Trials on an antibody against the Pathogenicity locus protein from Dyella

The target is the Pathogenicity locus protein from Dyella, possibly a single domain of it: MEQFSDWERGCLLDVPGIGLAVVSRLEQIGICTLDQLADAEVDDVLLQISTLLGAACWRTSPQARVAVMLAVALARHSAPLASSR

The starting antibody, given as its heavy-chain and light-chain variable domains: VH: EVQLLESGGGVVQPGGSLRLSCAASGFTVIENSMNWVRQAPGRGLEWVSAIQRLIDTTYYADSVKGRFTISRDNSKNTLYLQMNSLRAEDTAVYYCAKKGLLIYLSGLYVAIAYWGQGTLVTVSS VL: DIVMTQSPLSLPVTPGEPASISCRSSQSLVRRSGNSFLDWYLQKPGQSPQLLIYLASNRYSGVPDRFSGSGSGTDFTLKISRVEAEDVGVYYCMQSVGPLPTFGQGTRLEIK

Co-folded model of the target and the binder:
């Protein structure tokens, strides 16, 4: 399974509200770079993770929504420019 | 209220060792990315080391890699910098610093925003 | 390592007049958002550094609006529109685009 690099994982974890579980779930649904995450939609990510867990309540959790919103926002600010070398 | 208090500075001979402490209050050390930044007398700032929020990933400036070790003790809410094989050029005031979340109209950013008062380390023969 | 170069290194200013400090990076600091990952710090005499400007142009909480930052990519400027006595100190730019932040050499602002 592909994983975020140590630096990319660190960028996410720097943000209060983003924990190890959310980072792991992103990897489990196939998001392992900030560039991929920057292109993601929050509701789509929540749906994919809740489907993976078999736990529809996770999708409606305010804490889960905030964590995914922060992760996508961080990625949109921190990811390299598209077509980066 | 965020407060950072460094201690453990002092005078040590070249080749010696010293451990700096940074006692934190108003936040928990494990929940925040923590940094050491130093400043030699009459000189500029130099970032030294960081430890990642939540995990044990550490980063070091090349000038200290292999000699310094950053760590934390969650039960004491304290950040440490173990300094070994000290050299004259390590003489500096050492600051403990914490990243903070900054929210602005077009997004969010995490930057070093909170600093301690510093503790002086003098390496002289 | 990304090298940060400031100029001037010493800046005597008459109170009430403007001041301008330049910072140049050896590599682009721009990320996908279009933001440049450059922060400005002030260290007043006898004090710890304090954050002034983040992401090139955003003032940190409590920073007076006479301070402004501009620039993108590799060339950045900090401006003080009307220098006051309390602005004395050393100004540092710092890049945070990668895991190893680096500071400029500092610009010492003094009242002439």
């Amino acid at each position: 399974m592909e994983q975020f690099s140590d630096w990319e994982r660190g960028c996410l974890l720097d943000v209060p509200g983003i924990g190890l579980a959310v980072v792991s779930r992103l990897e489990q649904i196939g998001i392992c770079t900030l560039d991929q995450l920057a292109d993601a939609e929050v509701d789509d990510v929540l749906l994919q993770i809740s489907t993976l867990l078999g736990a529809a309540c996770w999708r409606t959790s305010p804490q889960a929504r905030v964590a995914v919103m922060l992760a996508v926002a961080l990625a949109r600010h921190s990811a390299p420019l598209a077509s980066s070398r | 209220e965020v407060q950072l208090l460094e201690s453990g500075g002092g005078v040590v001979q070249p080749g010696g060792s010293l451990r700096l402490s940074c006692a934190a209050s108003g936040f928990t050390v494990i929940e925040n990315s923590m940094n050491w930044v130093r400043q030699a007398p009459g000189r500029g700032l130099e970032w030294v080391s960081a430890i990642q929020r939540l995990i044990d990933t550490t980063y070091y400036a090349d000038s200290v890699k292999g000699r310094f070790t950053i760590s934390r003790d969650n039960s004491k809410n304290t950040l440490y910098l173990q300094m070994n094989s000290l050299r004259a050029e390590d003489t500096a005031v050492y600051y403990c610093a914490k990243k903070g979340l900054l929210i602005y109209l077009s997004g969010l950013y995490v930057a070093i925003a909170y600093w301690g008062q510093g503790t002086l380390v003098t390496v002289s023969s | 390592d990304i090298v940060m170069t400031q100029s001037p290194l010493s800046l005597p200013v008459t109170p009430g007049e403007p001041a301008s400090i330049s910072c140049r990076s050896s590599q682009s600091l721009v990320r996908r958002s279009g933001n440049s990952f450059l922060d400005w710090y002030l260290q007043k005499p006898g004090q710890s550094p304090q954050l002034l400007i983040y992401l090139a142009s955003n003032r940190y909480s409590g920073v007076p609006d006479r301070f402004s930052g501009s620039g993108s990519g590799t060339d950045f400027t900090l401006k003080i529109s009307r220098v006051e006595a309390e602005d004395v100190g050393v100004y540092y730019c710092m890049q945070s685009v990668g895991p190893l932040p680096t500071f400029g050499q500092g610009t010492r602002l003094e009242i002439k």

Every structure here, and every verdict on whether an edit strengthens, weakens or preserves binding, comes from computation and not from a laboratory measurement; residues are numbered sequentially along each chain.

The first trial makes one edit, heavy-chain R53W. With it, the binder is predicted to grip the target more loosely than the starting design, which is the reference here. Arg53 sits in CDR-H2, where its side chain hydrogen-bonds to the target's backbone at Leu13, Val15 and Ile18 and lies against Leu13 and Pro16. For Trp53 the model gives no placement firm enough to read contacts from. A likely reason is that tryptophan, though large, cannot replace the several hydrogen bonds of a charged arginine. The reference keeps Arg53.

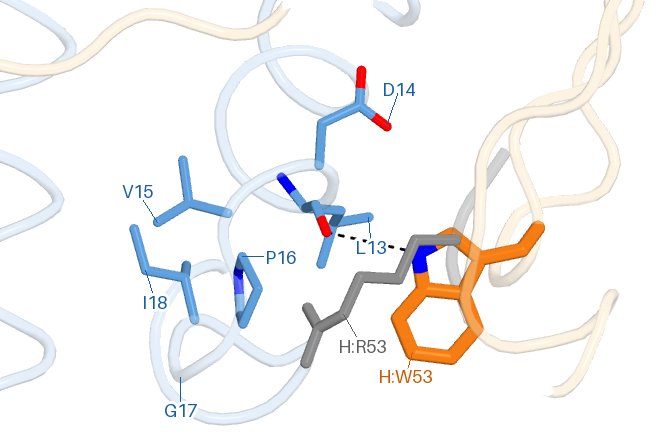
Heavy-chain R53W, with the old side chain in gray, the new one in orange and target residues Leu13, Asp14, Val15, Pro16, Gly17 and Ile18 in blue. In every panel, a dashed line is a polar contact in that particular model; a bond that most other predictions lack is treated as absent in the text.

The second trial pairs heavy-chain V110D with light-chain V30T. Predicted affinity for the target, measured against the unchanged starting design, decreases greatly. Val110, in CDR-H3, rests against the target's Asp14 and Val15, while Val30, in CDR-L1, only grazes the target's Leu81. Neither new residue is placed reliably. Asp110 would bring a negative charge up to the target's own Asp14, and that repulsion may contribute, but the two edits were made together and the loss cannot be assigned to either. Both are dropped.

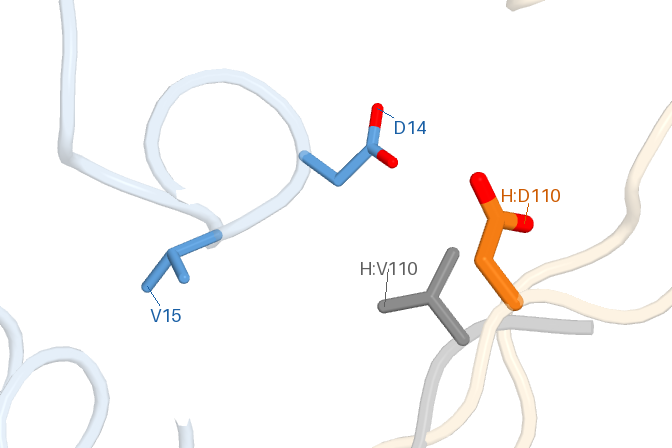
Heavy-chain V110D beside target residues Asp14 and Val15.

The third trial combines heavy-chain R53F with heavy-chain G107Y. For this variant, predicted binding affinity declines relative to the same reference. Phe53 holds no lasting contact with the target, so the hydrogen bonds of Arg53 to the target backbone disappear. Tyr107, in CDR-H3, does gain a surface, lying against the target's Arg76 and His77 where Gly107 had only brushed His77. Nearby, heavy-chain Gln52 loses its hydrogen bond to the backbone of the target's Gly10. The new tyrosine contacts seem not to make up for what is lost, though the pair leaves each edit's share unknown. The reference stands.

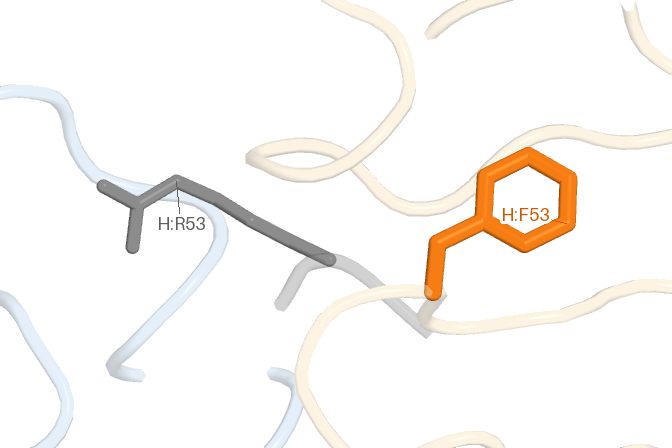
Heavy-chain R53F, with the old binder laid onto the new pose; no target residue lies close enough to be drawn.

The fourth trial makes the single edit heavy-chain L108I. The change is predicted to be neutral for binding. Leu108, in CDR-H3, sits against the target's helical residues Leu70, Ala73 and Leu74. Ile108 keeps all three neighbors and also reaches the target's Val15. Leucine and isoleucine are equally greasy and equal in size, which probably explains why this hydrophobic patch accepts either. With no predicted gain, the edit is not carried forward.

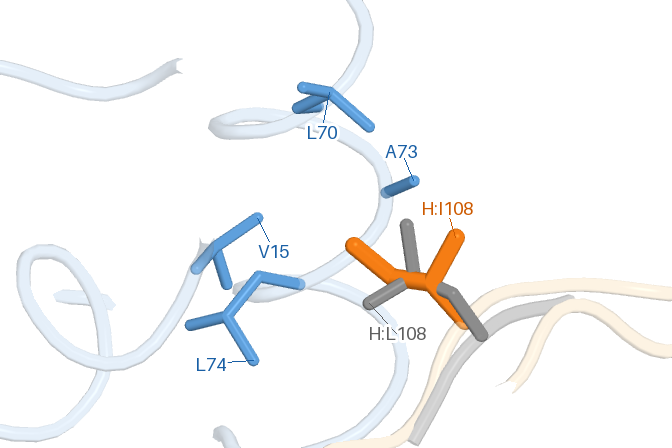
Heavy-chain L108I against target residues Val15, Leu70, Ala73 and Leu74.

The fifth trial joins heavy-chain I55V to light-chain G98N. Once both are made, the binder is expected to grip the target about as tightly as the reference does. In CDR-H2, Val55 still touches the target's Leu13 and Leu20, just as Ile55 did. In CDR-L3, Asn98 merely skims the target's Trp7, as Gly98 had. Valine is a little smaller than isoleucine but just as hydrophobic, which fits the unchanged contacts. Neither edit is kept.

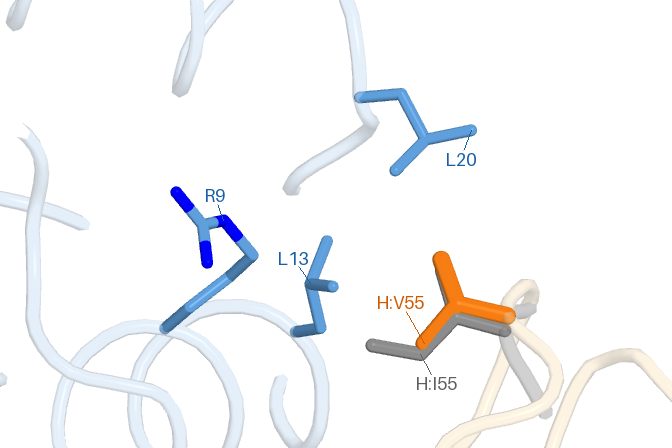
Heavy-chain I55V near target residues Arg9, Leu13 and Leu20.

The sixth trial makes two light-chain edits in CDR-L1, R31Q and F37I. Predicted affinity, with the starting design still the reference, is maintained. Gln31 keeps the contact Arg31 had with the target's Ser78 and adds a side-chain hydrogen bond to the backbone of His77. Ile37 has no lasting contact, whereas Phe37 lay against His77 and Ser78. A gain at one position may offset a loss at the other, but the trial cannot separate them. The reference is unchanged.

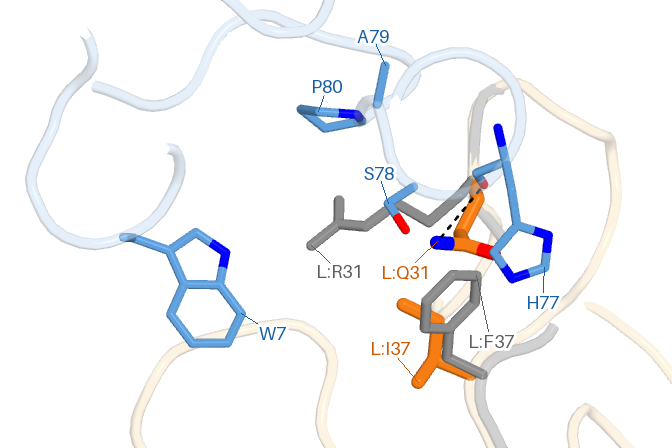
Light-chain R31Q and F37I near target residues Trp7, His77, Ser78, Ala79 and Pro80.

The seventh trial makes one edit, heavy-chain K99G. For this variant, predicted binding affinity declines steeply. Lys99, in CDR-H3, forms a salt bridge with the target's Asp14. Glycine has no side chain and so cannot form one, and the model no longer places residue 99 with any assurance. Losing the only positive charge paired with Asp14 is the probable cause, and here no second edit clouds the reading. Lys99 stays.

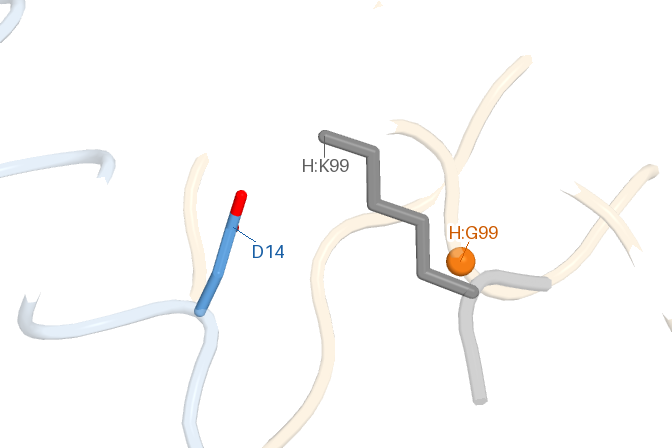
Heavy-chain K99G, with the variant laid onto the earlier design's pose, at target residue Asp14.

The eighth trial pairs heavy-chain S106I with heavy-chain V110Y, both in CDR-H3. Together they are predicted to hurt binding badly. Ser106 hydrogen-bonds through its backbone to the target's His77, and Val110 touches Asp14 and Val15. Neither replacement is placed clearly enough to describe its contacts. Tyrosine is much bulkier than valine and may not fit where Val110 sat, but Ile106 could equally be at fault. Both edits are set aside.

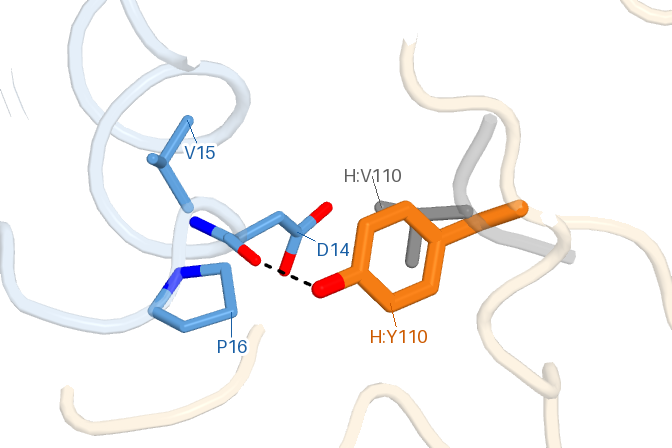
Heavy-chain V110Y near target residues Asp14, Val15 and Pro16.

The ninth trial makes two light-chain edits in CDR-L1, S33Y and F37L. Once they are in place, the binder is predicted to grip the target more tightly than the reference does. Tyr33 keeps the backbone-to-backbone hydrogen bond Ser33 had with the target's Arg76, and its side chain now covers Arg76 as well as His77. Leu37 shifts from His77 and Ser78 to Ser78 and Pro80. The larger surface of tyrosine may help, though the edits are not tested apart. Both are carried forward into a new reference.

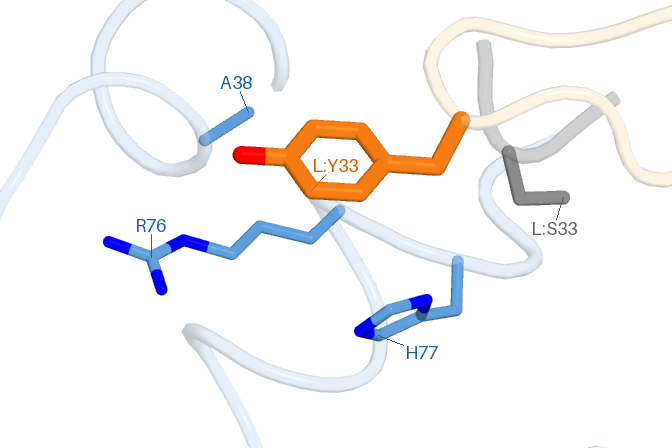
Light-chain S33Y over target residues Ala38, Arg76 and His77.

The tenth trial brings four edits: heavy-chain Q52I, Y104F and Y109H, and light-chain G98F. Against the reference from the ninth trial, predicted affinity increases. Ile52 gives up the hydrogen bonds of Gln52 to Asp14 and to the backbone of Gly10, touching the target's Leu13 instead. Phe104 and His109 have no lasting contact, and their predecessors had little. The clearest gain is at Phe98, which lies against the target's Trp7, Gly10, Cys11 and Asp14, where Gly98 only grazed Trp7; its backbone also hydrogen-bonds to Trp7. That broad aromatic contact may outweigh the losses, but credit cannot be divided. All four edits are kept.

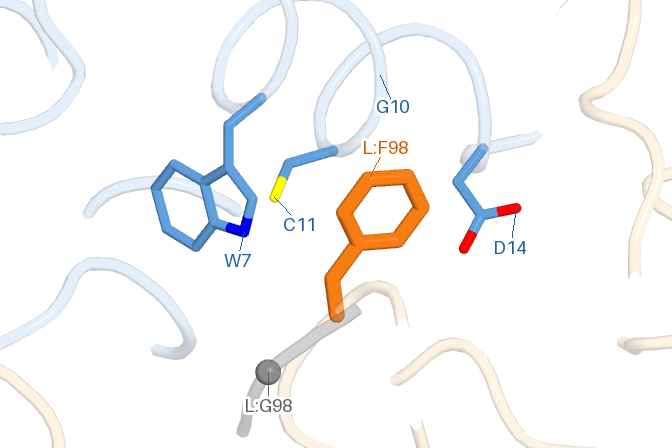
Light-chain G98F, with the old binder laid onto the new pose, among target residues Trp7, Gly10, Cys11 and Asp14.

The eleventh trial makes one edit, heavy-chain V110L. For this variant, predicted binding affinity improves over the reference from the tenth trial. Val110 had been touching only the target's Val15; Leu110 touches both Val15 and Asp14. Leucine's slightly longer hydrophobic side chain probably reaches a little further. Elsewhere, heavy-chain His109 now hydrogen-bonds to the target's His77, while light-chain Asn35 loses its own bond to that residue. Leu110 joins the reference.

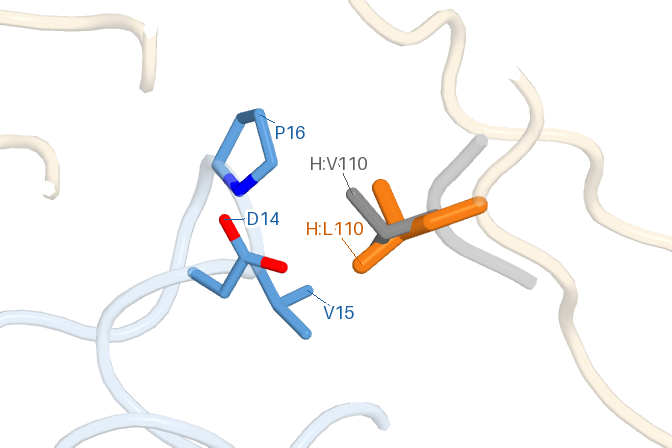
Heavy-chain V110L at target residues Asp14, Val15 and Pro16.

The twelfth trial pairs heavy-chain I52Q with light-chain Y33S, returning both positions to their starting residues. The pair is predicted to help binding relative to the reference from the eleventh trial. Gln52 regains its hydrogen bonds to Asp14 and to the backbone of Gly10, in place of Ile52's contact with Leu13. Ser33 gives up Tyr33's hydrogen bond to the backbone of Ala38 but recovers the backbone pairing with Arg76. A polar side chain suits the polar groups at position 52, a plausible source of the gain, though the edits are untested singly. Both are carried forward.

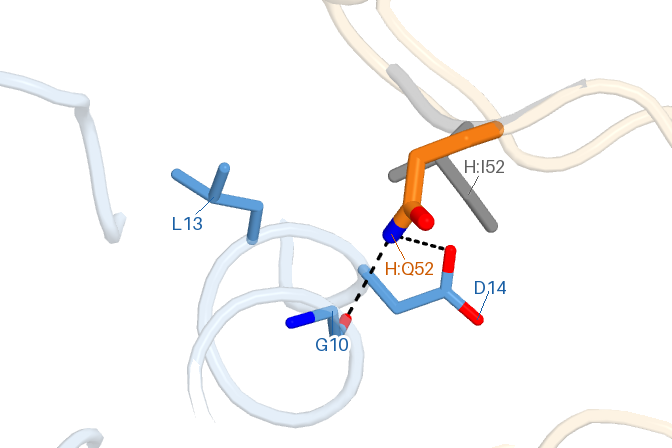
Heavy-chain I52Q near target residues Gly10, Leu13 and Asp14.

The thirteenth trial tests heavy-chain R53F alone. With this edit, the binder is predicted to grip the target more loosely than the reference from the twelfth trial. Arg53 now touches Leu13, Asp14, Val15 and Pro16 while hydrogen-bonding to the backbone of Leu13, Val15 and Ile18; Phe53 keeps none of this. Phenylalanine cannot form side-chain hydrogen bonds, the likely root of the loss. Gln52 also loses its bond to the backbone of Gly10. Arg53 is retained.

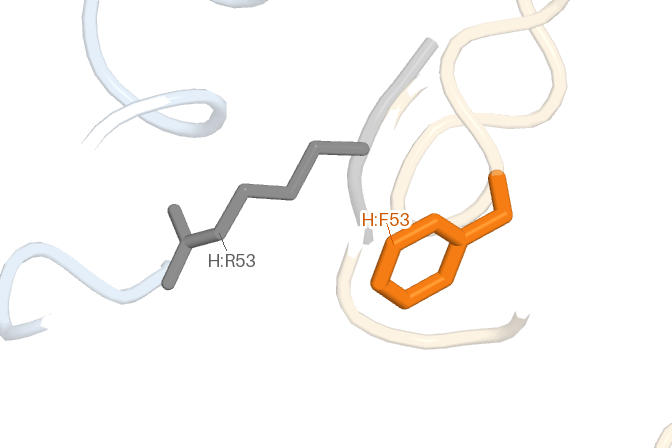
Heavy-chain R53F, with the old binder laid onto the new pose; no target residue lies close enough to be drawn.

The fourteenth trial combines heavy-chain L54Y with light-chain V30A, R31E and L37I. Predicted affinity, against the same reference, decreases greatly. Leu54 only skims the target's Ile18 and Gly19, but the light-chain residues do more: Val30 pairs backbone to backbone with Leu81, Arg31 spans His77 to Pro80 and hydrogen-bonds to the backbone of Ser78, and Leu37 meets His77. None of the four replacements is placed dependably. Reversing the charge at position 31 is one possible cause, but no edit can be singled out. All four are rejected.

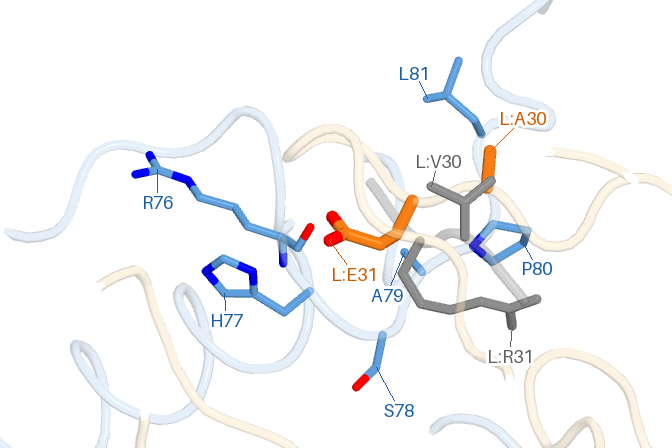
Light-chain R31E and V30A near target residues Arg76, His77, Ser78, Ala79, Pro80 and Leu81.

The fifteenth trial joins heavy-chain L101I to light-chain R32K. For this variant, predicted binding affinity declines. Ile101, in CDR-H3, only skims the target's Val15 and Pro16, which Leu101 had covered more fully. Lys32, in CDR-L1, keeps the salt bridges to Asp35 and Asp39 but loses Arg32's side-chain hydrogen bond to the backbone of Asp35. Lysine carries the same charge with fewer hydrogen-bonding groups, which may matter, though either edit could be responsible. Neither is adopted.

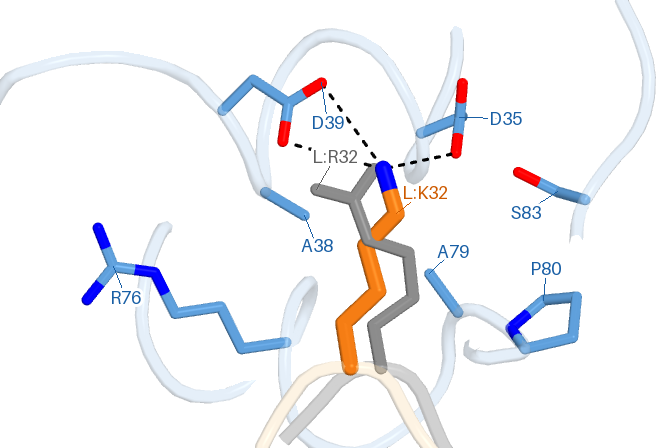
Light-chain R32K among target residues Asp35, Ala38, Asp39, Arg76, Ala79, Pro80 and Ser83.

The best design is therefore the one reached in the twelfth trial, predicted to bind far better than the start. It differs from the start by heavy-chain Y104F, Y109H and V110L and light-chain F37L and G98F: VH: EVQLLESGGGVVQPGGSLRLSCAASGFTVIENSMNWVRQAPGRGLEWVSAIQRLIDTTYYADSVKGRFTISRDNSKNTLYLQMNSLRAEDTAVYYCAKKGLLIFLSGLHLAIAYWGQGTLVTVSS VL: DIVMTQSPLSLPVTPGEPASISCRSSQSLVRRSGNSLLDWYLQKPGQSPQLLIYLASNRYSGVPDRFSGSGSGTDFTLKISRVEAEDVGVYYCMQSVFPLPTFGQGTRLEIK

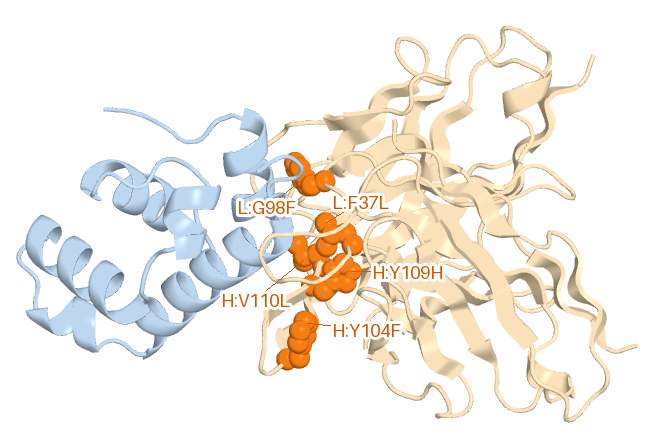
The whole final complex, target in pale blue and binder in pale orange, with the side chains that differ from the start shown as orange spheres.

What this target wants, as far as the predictions go, is positive charge and hydrogen bonding at a few points, with hydrophobic contacts between them. They favor lysine at heavy-chain 99, facing Asp14, and arginine at heavy-chain 53, where tryptophan and phenylalanine both lose. At heavy-chain 110 they favor leucine over valine; aspartate and tyrosine appear there only in losing pairs. Heavy-chain 108 accepts leucine or isoleucine, and heavy-chain 55 appears to accept isoleucine or valine.

Other preferences are less certain, because edits came together. Phenylalanine at light-chain 98 offers broad contact around Trp7, glutamine at heavy-chain 52 suits Asp14 and the Gly10 backbone, and arginine at light-chain 32 answers Asp35 and Asp39. Light-chain 31 seems to tolerate glutamine, while glutamate appears only in a badly losing group. Light-chain 33 works as serine or tyrosine in different settings. The predictions advise against removing Lys99 or trading Arg53 for an aromatic residue, and suggest caution about placing negative charge near Asp14.